Q: A serine sits among hydrophobic side chains at this site, on a strand of a GDSL-type esterase/lipase family protein from Bacillaceae. The sequences are these.

Target, possibly one domain of the protein: MKLEGRIVFIGDSITESGRWRDPEQIGYGYVRLIRDYLITAYPHRSFDVVNRGVSGNRIPDLLARWERDVIDLQPDIVSISIGINDVSHISHPLDENREDFFVPMSNESLTHKERKGVFLL

Starting minibinder: SNYVITAGVYPSEDGKTATIVFTIRDEDGDVVAQQRSVVDKDYDAEDIAEIYLEVLEEFAKNQ

Structure prediction before any mutation:
């Protein structure tokens, strides 16, 4: 598959990065830098870069809106950057020996019974 | 076909640096690209975007 199409960035404040104040709704952080690079580096390809960052979000928040903010958008690529607020909510660092932090990509289901995913950024 | 990109951030023991890891998996969960870099704990959007773009370029080459 070529690098092109819809890329959805879902995450927290680092992803949101002023998205709500931006007329383009892309924000002023790394999502914008990536969008700008892609259209310059691949001028004959079609990209649709979508920001779905929400400040303060934790992993359960992403799971709760996954259908609306990921599945319904039919992305070719979904980028997940989350977990820092989950650590801040817990009074100790993430347990590096646990399998608690995992979000499998599945169009049929985001199965909630096997794993809890945390992807730190 | 859908791809998932995930970011892992792993602070050093002394807290002065962090390792950022970007991984792209296909629909079967298989890794098709991965990049990592050690950054200062005060990394910014440019640092994130640079590593992200490295993993995307690796992904594009595997087409």

How do they meet?

A: The binder's first strand pairs with the target strand carrying that serine, Ser79. The binder's helix lies against the target's Tyr30, Leu33, Ile34 and Tyr37, and its Tyr52 hydrogen-bonds to the serine. All structures and binding effects here are computed, and however reasonable they seem, none has been measured.

Q: Taking the starting design as the baseline, what does A49I do in the binder's helix?

A: Predicted affinity decreases sharply. Ala49 rests against the target's Leu33, whereas the mutant has no reliable bound arrangement. A branched side chain probably needs more room than this spot offers.

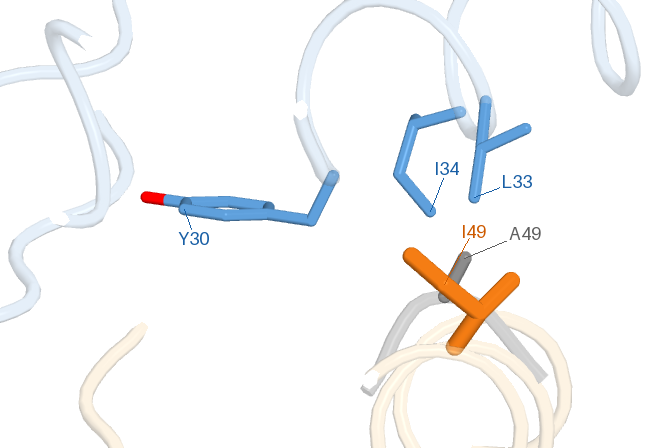
A49I near the target's Tyr30, Leu33 and Ile34, with the old side chain gray, the new one orange and target residues blue. Dashes in these pictures mark polar contacts in a single prediction; the text goes by what most predictions agree on, which may be fewer bonds.

Q: And I5H, in the first strand?

A: There is a large decrease in predicted affinity. Ile5 touches the target's Ile77 and Ser79 while its backbone pairs with Val78 and Ile80. With histidine, the binder cannot be placed confidently, perhaps because a polar ring suits this largely hydrophobic seam poorly.

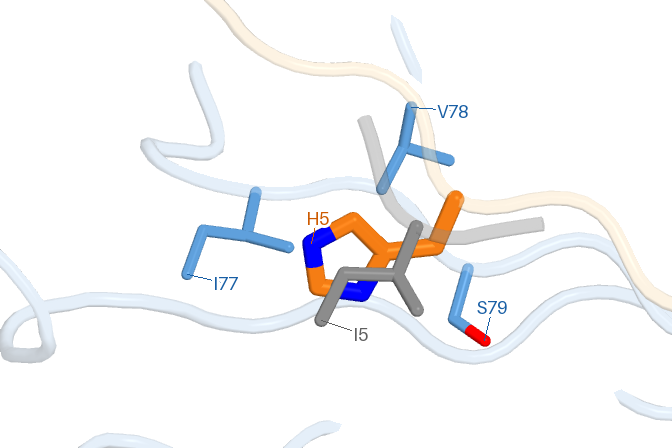
I5H beside the target's Ile77, Val78 and Ser79.

Q: What about E57H, later in the helix?

A: Predicted affinity is about the same. Glu57 hydrogen-bonds to the target's Tyr37, while histidine leans on Tyr42 instead. One contact may compensate for the other.

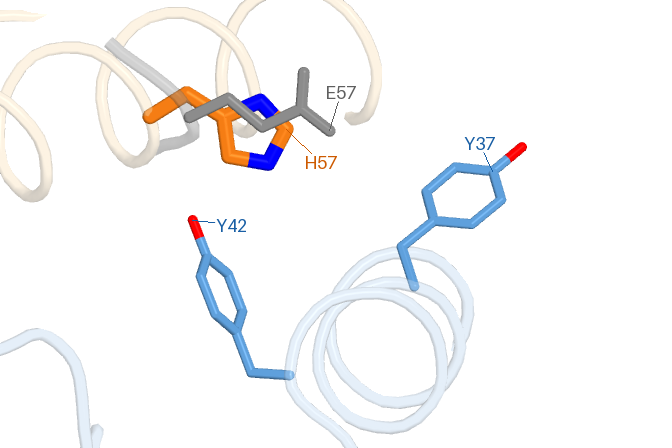
E57H with the target's Tyr37 and Tyr42.

Q: How does a mutant with both S1K and A45F fare?

A: Its predicted affinity decreases. At the binder's tip, Ser1 grazes the target's Asp76, and lysine only brushes that residue and Met1. In the helix, Phe45 meets the target's Gly29 and Tyr30 just as alanine does. These contacts don't explain the loss, and neither edit can be singled out.

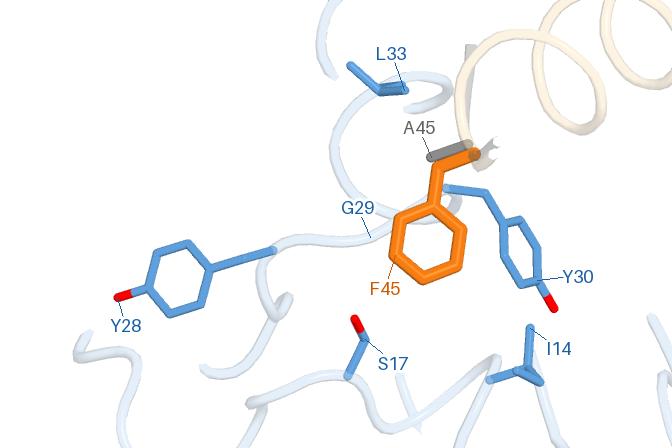
A45F near the target's Gly29, Tyr30 and Leu33.

Q: What happens with A49M?

A: Predicted affinity decreases steeply. Alanine's contact with the target's Leu33 gives way to an uncertain placement of the whole binder. Flexible methionine fares like branched isoleucine, which suggests that size is the obstacle.

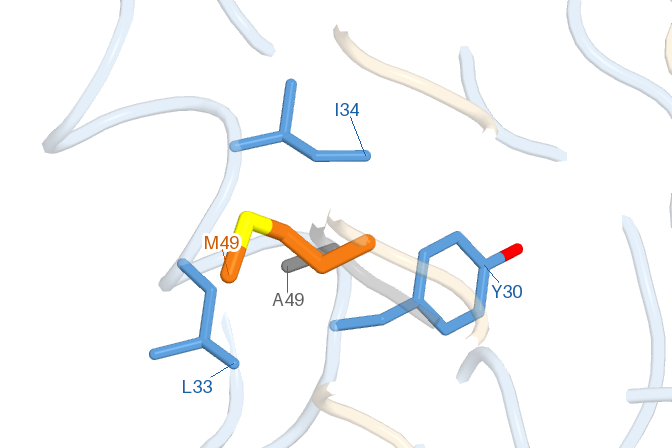
A49M beside the target's Tyr30, Leu33 and Ile34.

Q: And Y3K with V4W, in the first strand?

A: Together they decrease predicted affinity. Lys3 keeps the backbone pairing with the target's Asp76 and Val78 but lacks tyrosine's contact with Met1. Trp4 leaves valine's partners Val78 and Ile80 for the target stretch from Phe102 to Met105. The binder's Val9 and Ile48 also lose touch with Leu120 and Leu121, respectively. Lost packing may outweigh the new contacts, though either edit could be responsible.

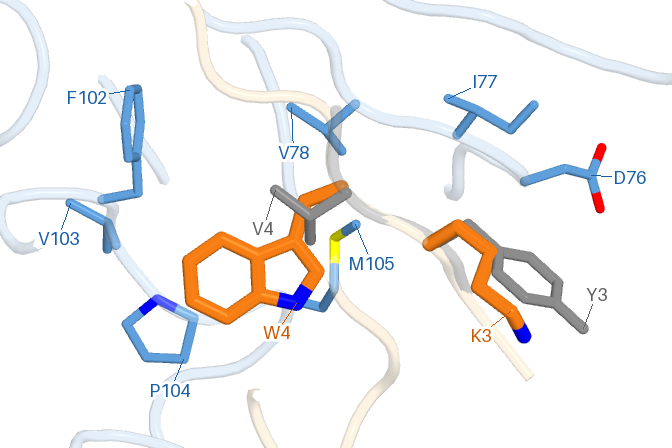
Y3K and V4W with the target's Asp76 to Val78 and Phe102 to Met105.

Q: What does A45L do?

A: It brings a large decrease in predicted affinity. Leucine keeps alanine's contact with the target's Gly29 but not Tyr30, and the binder's Val9 parts from Leu120. Shape may matter as well as size, since the larger phenylalanine keeps both neighbors in the paired mutant.

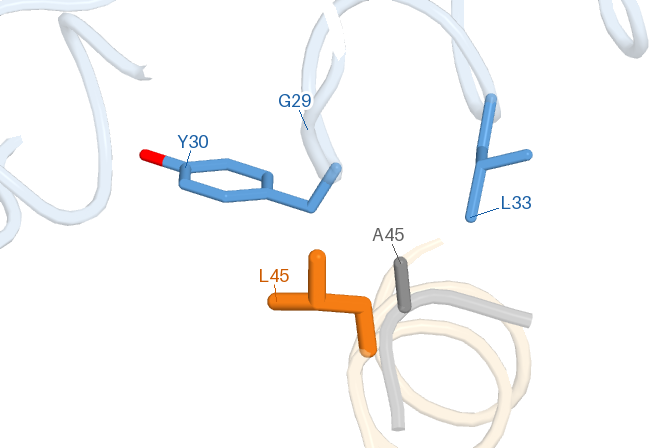
A45L against the target's Gly29, Tyr30 and Leu33.

Q: How about L56K, in the helix?

A: Predicted affinity decreases greatly. Leu56 sits against the target's Leu3, and with lysine no dependable complex emerges. Burying a charge in these oily surroundings is the likely cost.

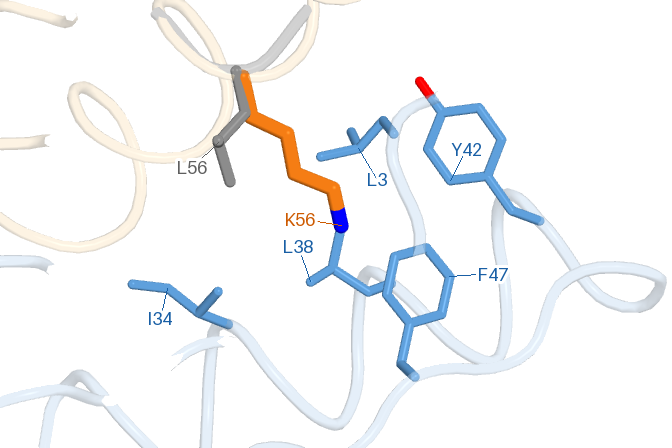
L56K, overlaid on the earlier design's pose, near the target's Leu3, Ile34 and Leu38.

Q: And I48F, also in the helix?

A: Predicted affinity hardly changes. Ile48 touches the target's Tyr30 and Leu121, while phenylalanine keeps only Tyr30. The binder shifts, bringing its Tyr52 against Tyr30 but separating Ala7 from Leu121 and Val9 from Leu120. The ring seems tolerated without adding anything overall.

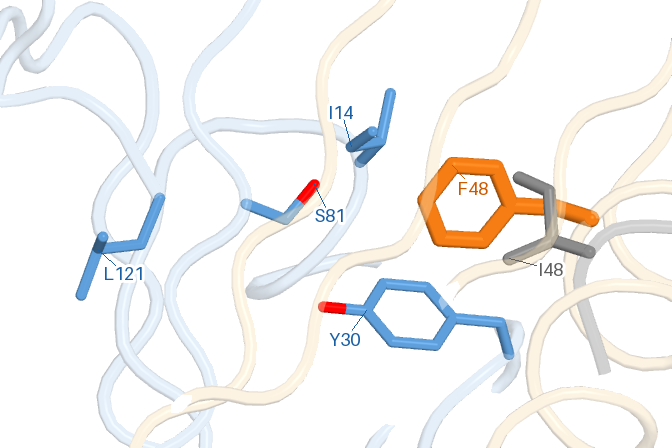
I48F among the target's Ile14, Tyr30, Ser81 and Leu121.

Q: What comes of Y43K, in the loop before the helix?

A: Predicted affinity decreases. Tyr43 only skims the target's Leu121, but lysine makes no lasting contact, and the binder's Ala7 loses Leu121 too. The ring may help hold this corner together.

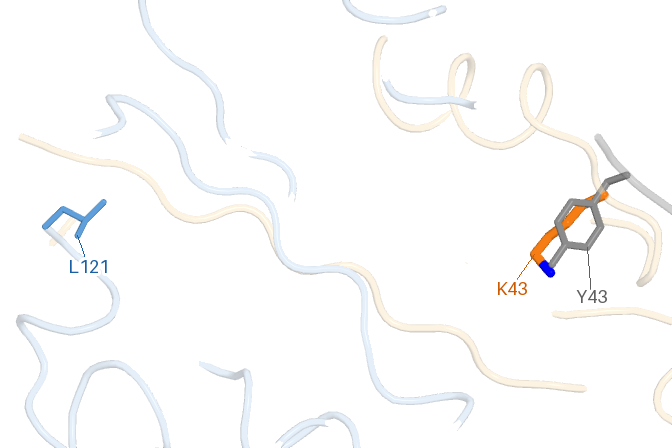
Y43K near the target's Leu121.

Q: What about L53I, midway along the helix?

A: This mutant increases predicted affinity and becomes the baseline. Leu53 touches the target's Ile34 and Tyr37, whereas isoleucine keeps only Tyr37, and the binder's Phe59 loses the target's Met1. Isoleucine's shape may fit better, but the contacts don't account for the gain.

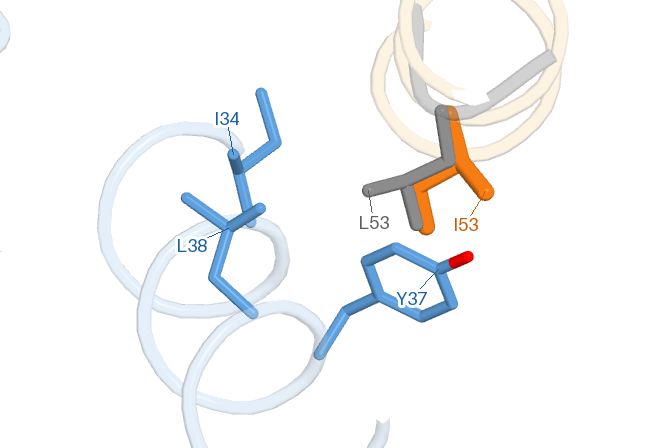
L53I with the target's Ile34, Tyr37 and Leu38.

Q: With Ile53 in place, what does the loop edit E27D do?

A: It leaves predicted affinity essentially unchanged. Glu27 has no stable partner on the target, and aspartate just brushes Met105. The charge stays the same at a position that appears peripheral.

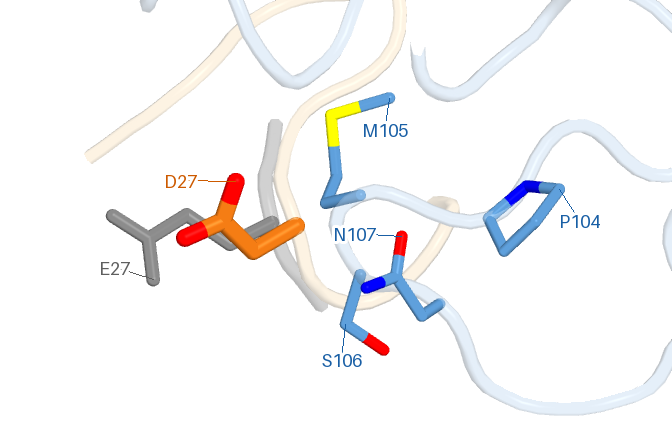
E27D near the target's Pro104 to Asn107.

Q: And E57D?

A: Predicted affinity holds level. Aspartate keeps glutamate's hydrogen bond and packing with the target's Tyr37 and adds a bond to Tyr42, while the binder's Ala49 gains Tyr30. Hydrogen bonds that compete with water may be worth little, which also fits the histidine result. Glu57 stays.

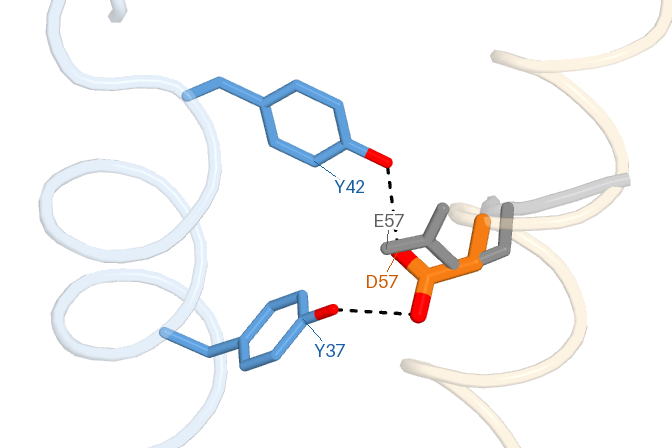
E57D beside the target's Tyr37 and Tyr42.

Q: How does A7G fare, in the first strand?

A: Predicted affinity increases, and Gly7 joins Ile53 in the baseline. Alanine's packing on the target's Leu121 gives way to backbone hydrogen bonds with Ile80 and Ile82. As the binder shifts, its Val4 trades Ile80 for Val103, Thr6 reaches Leu121 and Val9 reaches Ile14, while Ala45 loses Tyr30 and Tyr52 no longer packs against Ser79. The benefit may come from this reseating of the strand.

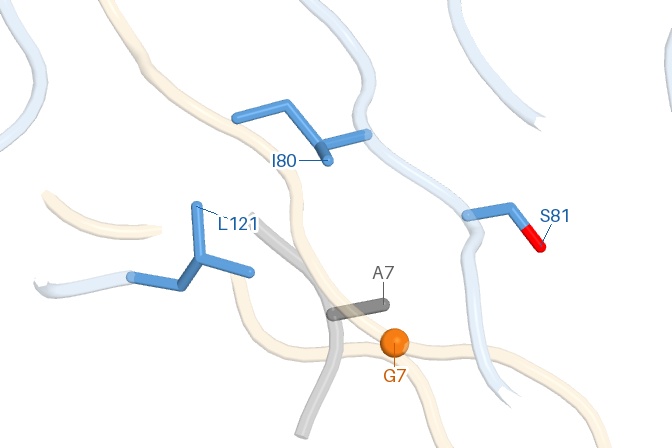
A7G by the target's Ile80, Ser81 and Leu121.

Q: What about R25N, in the second strand?

A: There is no real change in predicted affinity. Arg25 lies against the target's Phe101, while asparagine finds no consistent partner. The binder moves and its Thr6 leaves Leu121, so both contacts seem dispensable.

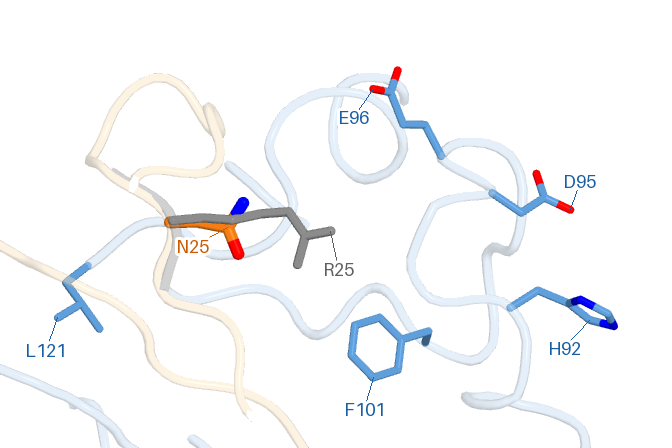
R25N near the target's His92, Asp95, Glu96, Phe101 and Leu121.

Q: And I5V together with G7P?

A: The pair increases predicted affinity and is kept. Val5 retains the backbone pairing and the contact with the target's Ser79, but gives up Ile77. Proline, which has no backbone NH, drops glycine's hydrogen bonds and nestles against the target's Phe119, Leu120 and Leu121. The binder shifts again: its Val4 regains Ile80, Thr6 moves from Ile80 and Leu121 to Phe119, and Val9 swaps Ile14 for Leu121. Hydrophobic packing plausibly repays the lost bonds, but neither edit can take the credit alone.

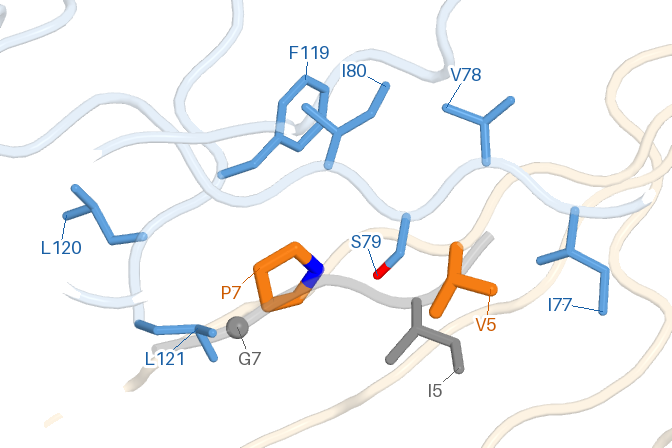
I5V and G7P with the target's Ile77 to Ile80 and Phe119 to Leu121.

Q: Which design is best overall?

A: That last mutant, which differs from the start by I5V, A7P and L53I. Its predicted affinity is far higher, and its interface is modelled with confidence.

Final sequence: SNYVVTPGVYPSEDGKTATIVFTIRDEDGDVVAQQRSVVDKDYDAEDIAEIYIEVLEEFAKNQ

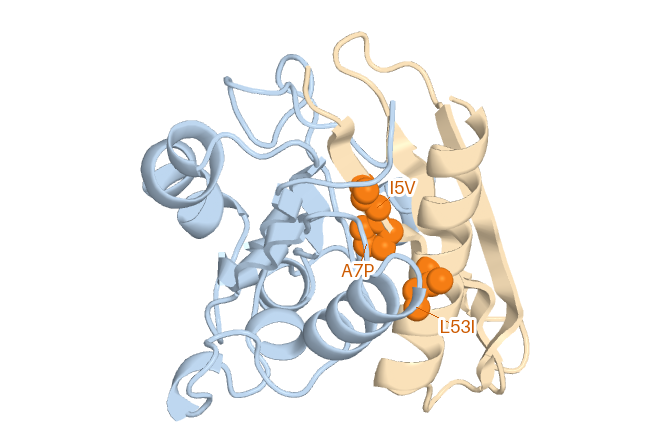
The final complex, with the target pale blue, the binder pale orange and side chains that differ from the start as orange spheres.

Q: So what does this target want from a binder?

A: The predictions favor a strand that pairs through binder positions 3 and 5 with the target's Asp76, Val78 and Ile80. They favor valine at 5 together with proline at 7, whose ring meets the target's Phe119 to Leu121. Glycine at 7 also improves on alanine, so how the strand sits may matter more than any single contact. Tyrosine is preferred to lysine at 43, beside the target's Leu121.

Along the binder's helix, they favor alanines at 45 and 49, facing the target's Gly29, Tyr30 and Leu33, and a hydrophobic residue at 48. Ile53 suits the target's Tyr37, and Leu56 suits Leu3 and Leu38. The binder's Tyr52 hydrogen-bonds to Ser79 in both the starting and final designs, though no edit tests it. Positions 25, 27 and 57 tolerate the replacements tried.

The predictions argue against bulk at 49, leucine at 45, histidine at 5 and lysine at 56, and against the pairs S1K with A45F and Y3K with V4W.